Q: What is the target, and where does the binder sit?

A: It is an SDR family oxidoreductase from Acetobacter, possibly just one domain. The site is a largely hydrophobic stretch of beta strands, bordered by helices and loops. The structures are models, so every effect on binding is a prediction rather than a measurement.

Q: These are the sequences.

Target: MRLALLDQDGDALGALASALPVDVLTVVGDVTDNTVLLRLRDETLTRFGDVGLLVNNVGVLSKAGPWASPDEWDRTLNVNFRAVLSTQHLFAPYMIAANRPSAVVNLGSKEGITTPPGHAAYSVAKAAVKVLTEQLAHQLLVSTGGTVSAHLLVPGLYMDPHEFPRQGRAS

Starting minibinder: MSEEYTPVAQLQAVEGKSLLDILFEILKGVLEIIKAIQSSPRSRRFQDLYRQLKELVEEVEEARRRQ

Modelled complex:
């Protein structure tokens, strides 16, 4: 078993890698930095030759409202949405080319589905991740016949894959 | 050609949680998704990914108990 992990805290990441009895590749950096994402991809492929499971566990709560500053909106969208899009863009072609049973799992949120007042930018970002994941799942089905799949992980709201992705709710 | 799977994950450090706890929670959630996929008659091809991921979750759980 092998792992490739990205986090901003290099000491914590090193401690985690040392605690595990598996081969762990670590990359220290910011998920919004495309250079960091390129390094994660390239080092993973060089060392292990495979990306069989891509987990985009990105989520930072933001209280930016509908008329919060453009900078606050940009920060919220860049972390919660753009980072997912960029990672998927860099990794998906290699997963498709490998043509083995594999998955992309994107972190969603109930707030991207129920859209509660007070978290407008966060809700928009997480709704965008849901839509992106649905679009990716469709394209992966067309391109790979379902060998590569995409899924949304919503904390505290796990759904049966036969119901996901579903077209039955405004979510 | 490697038959071994390589999970790639961003952990997104959170104050008050160790990265080991975050990794365990993520992989456990992903395992339930893959379990549901591979149990479908049309998706039995995911059985090897499921088996390897289950072993990884067990290793992470064991490491978590040692801390």
């Amino acid at each position: 078993m092998r792992l490739a992990l990205l986090d901003q805290d290099g000491d914590a990441l090193g401690a985690l890698a040392s605690a595990l009895p598996v081969d762990v590749l670590t990359v220290v950096g910011d998920v919004t930095d495309n250079t960091v994402l390129l390094r994660l991809r390239d080092e993973t492929l060089t060392r292990f030759g495979d990306v069989g499971l891509l987990v985009n566990n990105v989520g930072v709560l933001s209280k930016a409202g509908p008329w919060a500053s453009p900078d606050e909106w940009d920060r919220t969208l860049n972390v919660n949405f753009r980072a997912v899009l960029s990672t998927q863009h860099l990794f998906a072609p290699y997963m498709i080319a490998a043509n083995r049973p594999s998955a992309v799992v994107n972190l969603g949120s109930k707030e991207g589905i129920t859209t509660p007042p007070g978290h407008a930018a966060y809700s928009v970002a997480k709704a965008a991740v849901k839509v992106l994941t649905e679009q990716l799942a469709h394209q992966l089905l067309v391109s790979t016949g379902g060998t590569v799949s995409a899924h949304l992980l919503v904390p505290g709201l796990y759904m049966d894959p036969h119901e996901f992705p579903r077209q039955g709710r405004a979510s | 050609m490697s038959e071994e799977y390589t999970p790639v994950a961003q952990l997104q450090a959170v104050e008050g949680k160790s990265l080991l706890d975050i990794l365990f929670e993520i992989l456990k959630g992903v395992l339930e998704i893959i379990k549901a996929i591979q149990s479908s008659p049309r998706s039995r091809r995911f059985q090897d990914l499921y088996r390897q991921l289950k072993e990884l979750v067990e290793e992470v759980e064991e490491a978590r108990r040692r801390q």

How do they fit together?

A: Binder residues 6 to 11 form a strand that pairs with two target strands, around Ala4 and Val55. Two binder helices rest against the neighboring surface. Each candidate mutates the reference, meaning the best binder so far, initially this one.

Q: What happens with alanine 9 to arginine, leucine 11 to glutamate and leucine 53 to alanine?

A: Together they are predicted to be strongly deleterious. The binder shifts, and strand positions 9 and 11 lose their backbone hydrogen bonds to target Ala4 and Leu6. In the second helix, Ala53 no longer reaches target Leu53. Two charges probably suit this hydrophobic track poorly, though no mutation is isolated.

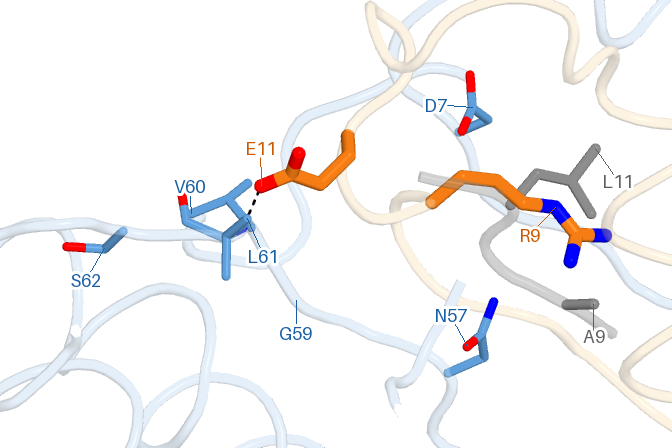
Alanine 9 to arginine and leucine 11 to glutamate near target Asp7, Asn57 and Leu61, with the old binder overlaid on the new pose, old side chains gray, new ones orange and target residues blue. Here and below, any dashes link polar atoms that lie close in one sampled model; the description keeps to bonds found in a majority of the models.

Q: And glutamine 10 to lysine, isoleucine 26 to alanine and phenylalanine 46 to isoleucine?

A: This candidate is expected to hurt. On the strand, Lys10 keeps hydrogen bonds to target Asn56 and Thr87 and adds others. In the helices, however, Ala26 loses target Val55, and Ile46 only grazes target Pro101, where the ring lay against Pro101 and Ser102. Lost packing may outweigh the new bonds.

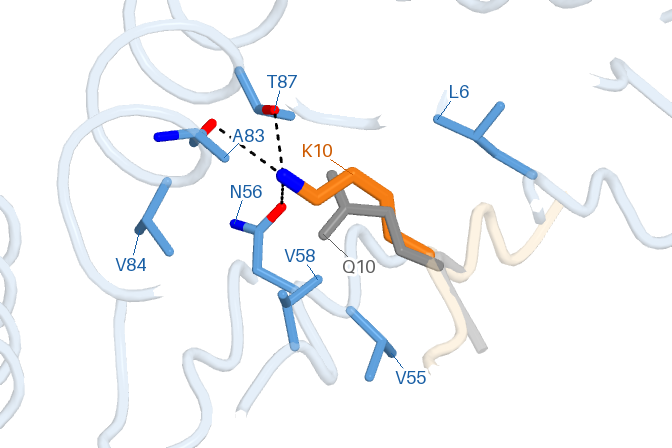
Glutamine 10 to lysine among target Leu6, Asn56, Ala83 and Thr87.

Q: How about glutamine 12 to aspartate, leucine 19 to methionine and valine 60 to aspartate?

A: They are predicted to diminish binding sharply, and the binder's placement becomes too uncertain to read new contacts. In the reference, loop residue Gln12 touches target Asp7, while helix residues Leu19 and Val60 cover target Leu13 and Leu20, respectively. Placing carboxylates beside an acid and a leucine could be costly.

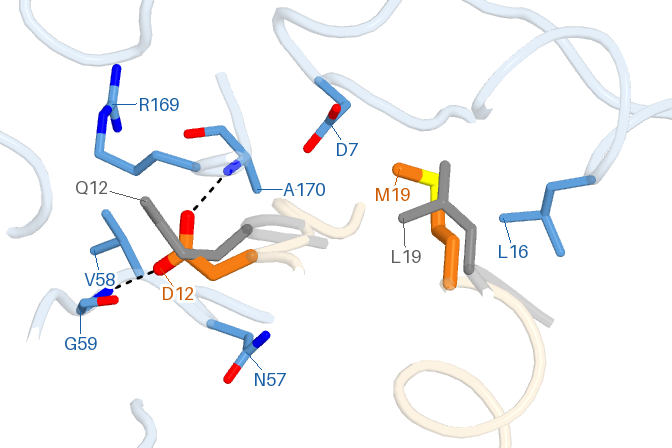
Glutamine 12 to aspartate and leucine 19 to methionine near target Asp7, Leu16 and Asn57.

Q: What about tyrosine 5 to glutamine, isoleucine 37 to serine and glutamine 52 to leucine?

A: The combination is predicted to be harmful. Just before the strand, Gln5 keeps a hydrogen bond to target Pro101 but loses the ring's packing against Arg100 and Pro101. Ser37, in the first helix, largely withdraws from target His151, and position 52 still only brushes target Met1. Reduced surface contact is a plausible cause.

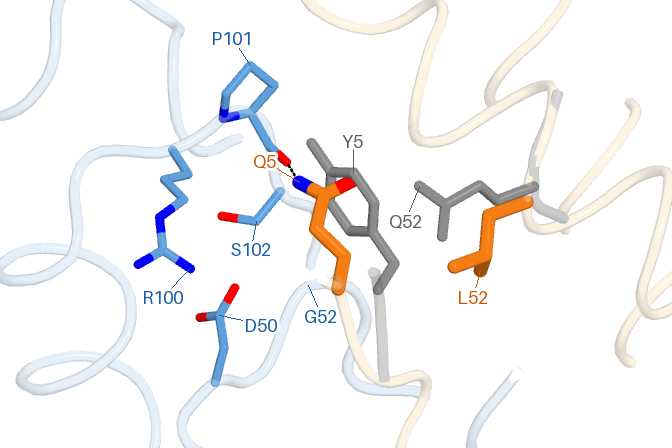
Tyrosine 5 to glutamine and glutamine 52 to leucine, with target Gly52, Arg100 and Pro101.

Q: What does glutamate 32 to aspartate do?

A: It is predicted to be neutral, so the reference stays. Neither acid at this first-helix position contacts the target steadily. Backbone hydrogen bonds from binder Leu11 and Ala13 drop out, apparently at little cost.

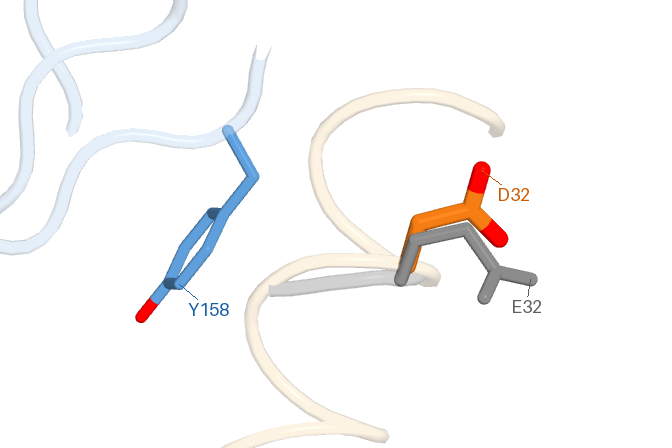
Glutamate 32 to aspartate, with target Tyr158.

Q: And glutamate 4 to leucine, leucine 56 to isoleucine and alanine 63 to leucine?

A: These are expected to hurt. Leu4, in the opening loop, cannot keep the salt bridge with target Arg2. In the second helix, Ile56 retains target Met1 but loses Leu3 and Val22, perhaps because it branches closer to the backbone. New packing by Leu63 on target Ala19 and Leu20 seems not to compensate.

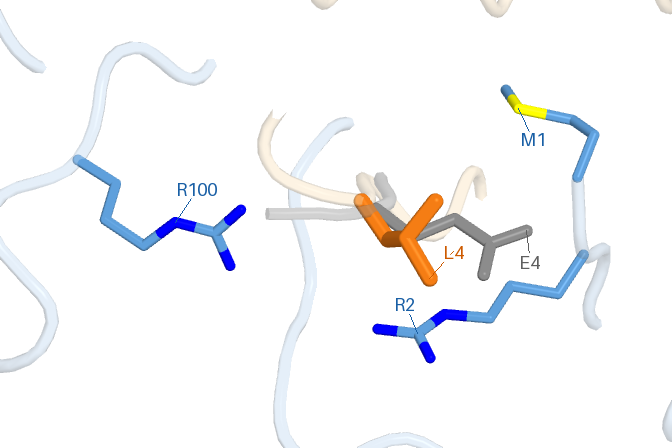
Glutamate 4 to leucine beside target Met1, Arg2 and Arg100.

Q: What about tyrosine 5 to arginine alone?

A: It is predicted to boost binding and becomes the reference. Arg5 keeps the hydrogen bond to target Pro101, forms a salt bridge with target Asp50 and pairs its backbone with target Arg2. These gains apparently outweigh the like charge of nearby target Arg100.

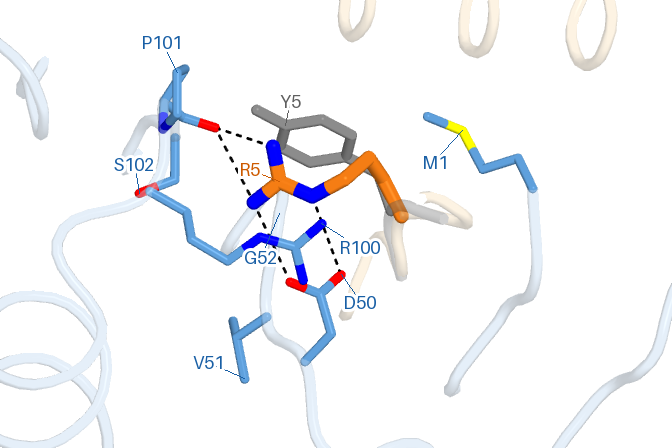
Tyrosine 5 to arginine among target Asp50, Arg100 and Pro101.

Q: With Arg5 in place, what about glutamate 4 to isoleucine, isoleucine 33 to valine and arginine 45 to glutamine?

A: The set is predicted to be harmless, with no gain to carry forward. Ile4 loses the salt bridge but still lies against target Met1 and Arg2. In the helices, Val33 keeps only target His151, while Gln45 preserves contacts with target Pro101 and Thr147. The salt bridge at position 4 therefore looks dispensable.

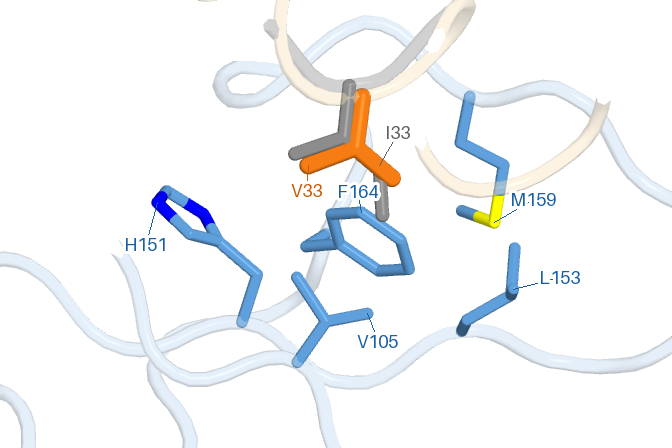
Isoleucine 33 to valine near target Val105, His151 and Leu153.

Q: And glutamine 12 to arginine?

A: A neutral effect is predicted, and the reference keeps glutamine. Both side chains rest against target Val60 just beyond the binder's strand, and the new charge finds no partner here.

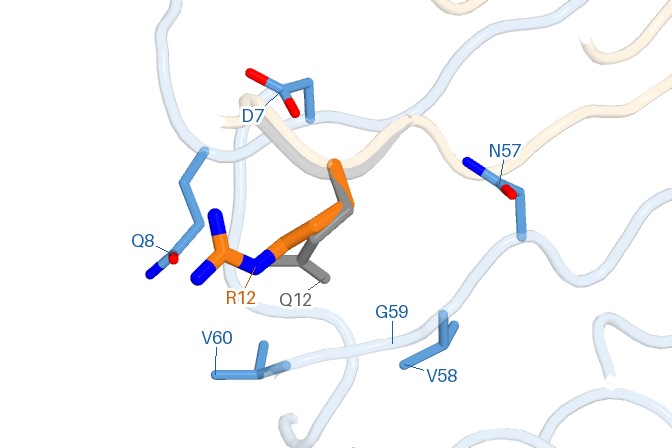
Glutamine 12 to arginine near target Asp7, Gln8 and Val60.

Q: What comes of isoleucine 33 to threonine?

A: It is expected neither to help nor to hurt. Like valine, threonine holds on to target His151 while losing Val105 and Leu153, suggesting that isoleucine's extra reach matters little.

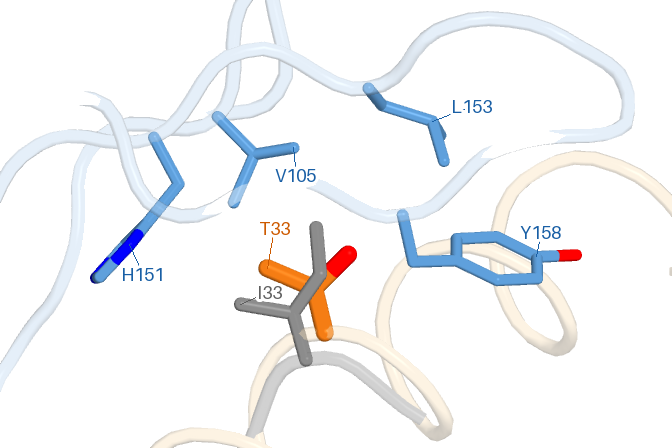
Isoleucine 33 to threonine facing target Val105, His151 and Leu153.

Q: How does leucine 49 to valine fare?

A: This mutation is predicted to be harmless. The second-helix residue trades target Leu53 for Pro101, one nonpolar contact for another, and the reference is unchanged.

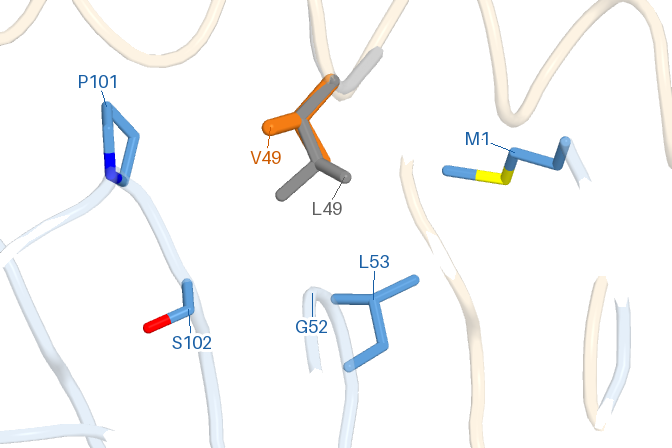
Leucine 49 to valine near target Leu53 and Pro101.

Q: And serine 2 to glycine?

A: That is predicted to be neutral too. Near the binder's tip, serine only skims target Arg2 and Arg100, so there is little to lose. Glycine's backbone hydrogen bond to target Arg100 brings no clear advantage.

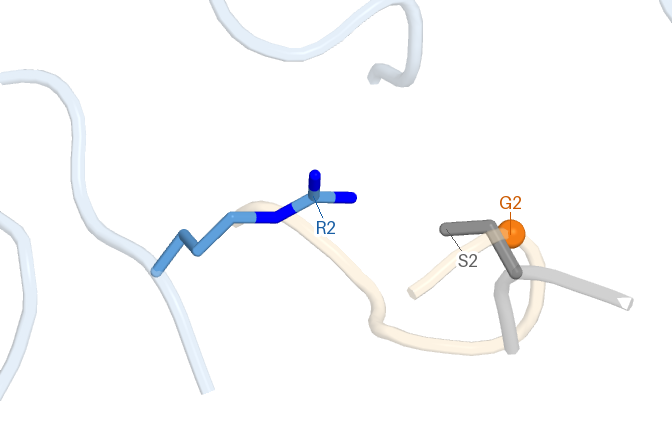
Serine 2 to glycine beside target Arg2.

Q: What about leucine 23 to tyrosine?

A: It is predicted to be highly deleterious. This first-helix position moves from target Leu16 onto Leu3 and Leu5, while binder Thr6 loses contacts with target Asp50 and binder Val8 stops packing against target Ala4. The bulky ring and its hydroxyl probably fit poorly among these leucines and disturb the neighboring strand.

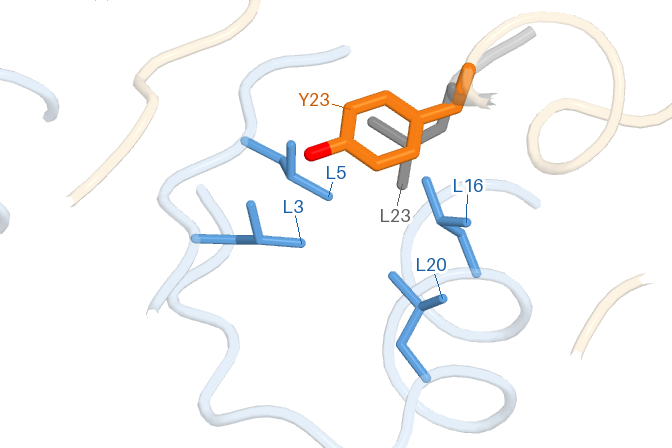
Leucine 23 to tyrosine among target Leu3, Leu5, Leu16 and Leu20.

Q: And arginine 5 to leucine, alanine 9 to glycine and leucine 20 to phenylalanine?

A: This candidate is expected to hurt badly. Leu5 gives up the salt bridge to target Asp50 and the hydrogen bonds to Arg2 and Pro101, touching only Gly52. Gly9 keeps its backbone pairing, though glycine generally destabilizes strands. Phe20 spreads from target Leu16 onto Ala15 and Ala19. The blame cannot be apportioned, but losing arginine likely contributes.

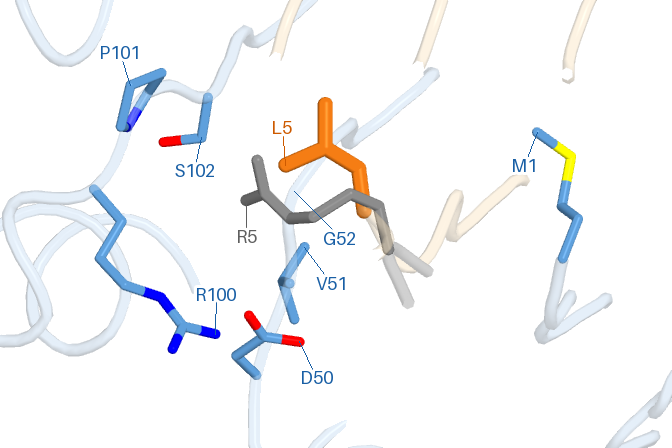
Arginine 5 to leucine near target Asp50, Gly52 and Pro101.

Q: What about glutamine 10 to threonine, glutamine 12 to arginine and isoleucine 26 to alanine?

A: Together they are predicted to be beneficial, and all three enter the reference. Thr10 gives up hydrogen bonds to target Asn56 and Thr87 but adds backbone pairing with Asn57. Arg12 now hydrogen bonds to target Gln8, while Ala26 keeps only target Asn57. Threonine's preference for strands may matter, since Arg12 alone is neutral and Ala26 also appears in a harmful set, but the effects could be interdependent.

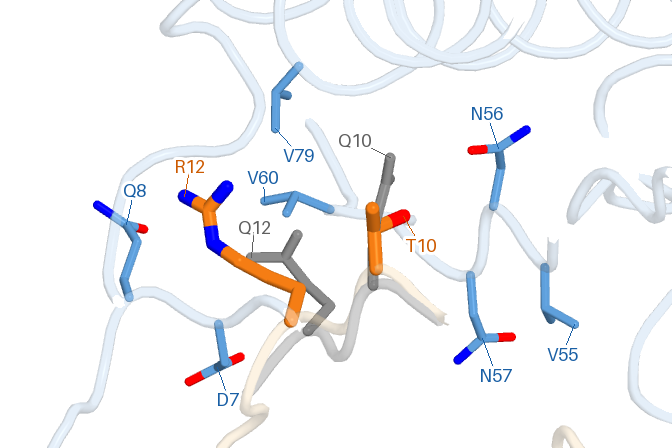
Glutamine 10 to threonine and glutamine 12 to arginine near target Gln8, Asn57 and Val60.

Q: From there, what about proline 7 to alanine, alanine 9 to valine and alanine 13 to lysine?

A: They are expected to help, giving a new reference. Ala7 has the backbone NH that proline lacks and gains a hydrogen bond with target Arg2. Val9 keeps its pairing and adds packing against target Leu5 and Val55. In the following loop, Lys13 reaches target Asp9 and Ala12. A better paired, better packed strand is a likely explanation, though the credit is shared.

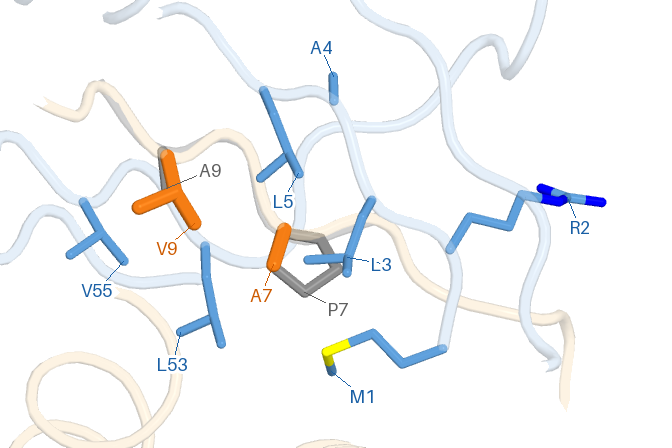
Proline 7 to alanine and alanine 9 to valine, with target Arg2, Ala4, Leu5 and Val55.

Q: And glutamate 4 to proline, arginine 45 to glutamate and glutamate 59 to leucine?

A: The effect is predicted to be neutral, so none is kept. Pro4 still touches target Arg2 but loses its polar bonds. In the second helix, Glu45 maintains the hydrogen bond to target Thr147, and Leu59 still rests on target Pro21. Charge seems to matter little at these positions.

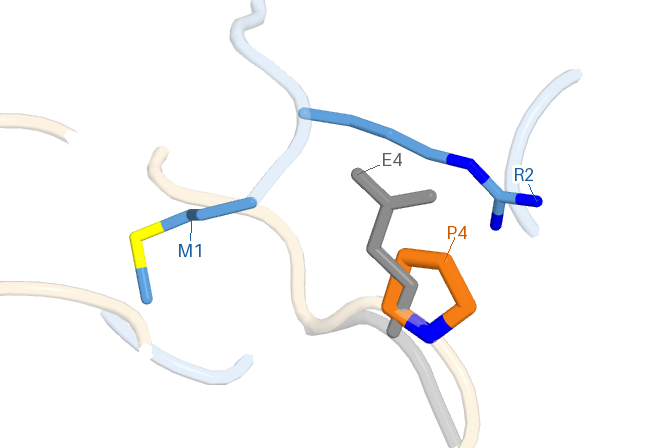
Glutamate 4 to proline beside target Met1 and Arg2.

Q: Which design is best overall?

A: The one carrying Arg5, Ala7, Val9, Thr10, Arg12, Lys13 and Ala26. It is predicted to bind far better than the start, with a confidently modeled interface in which Arg12 also forms a salt bridge with target Asp30.

Its sequence: MSEERTAVVTLRKVEGKSLLDILFEALKGVLEIIKAIQSSPRSRRFQDLYRQLKELVEEVEEARRRQ

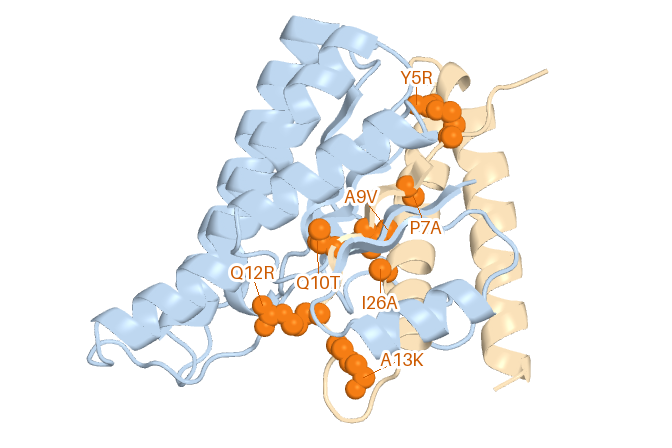
The final complex, with the target pale blue, the binder pale orange and side chains that differ from the start as orange spheres.

Q: So what does this target want from a binder?

A: The predictions favor a well-paired strand at binder positions 6 to 11, running between the target strands that hold Ala4 and Val55. It suits uncharged residues: a free backbone NH at 7, valines at 8 and 9 for hydrophobic packing, threonine at 10 and leucine at 11. At its ends, arginine at 5 meets target Asp50, the only gain traced to a single mutation, and basic residues at 12 and 13 lie near acidic target loops.

On the helices, the models favor leucine at 23 against target Leu16, and they retain hydrophobic packing from binder Ile37, Phe46, Leu53, Leu56 and Val60. Binder positions 2, 4, 32, 33, 45, 49 and 59 tolerate change.

The clearest thing to avoid is tyrosine at 23. With less certainty, because they come in combinations, the predictions also disfavor charges at 9 and 11, glycine at 9, aspartate at 12 or 60, and glutamine or leucine at 5.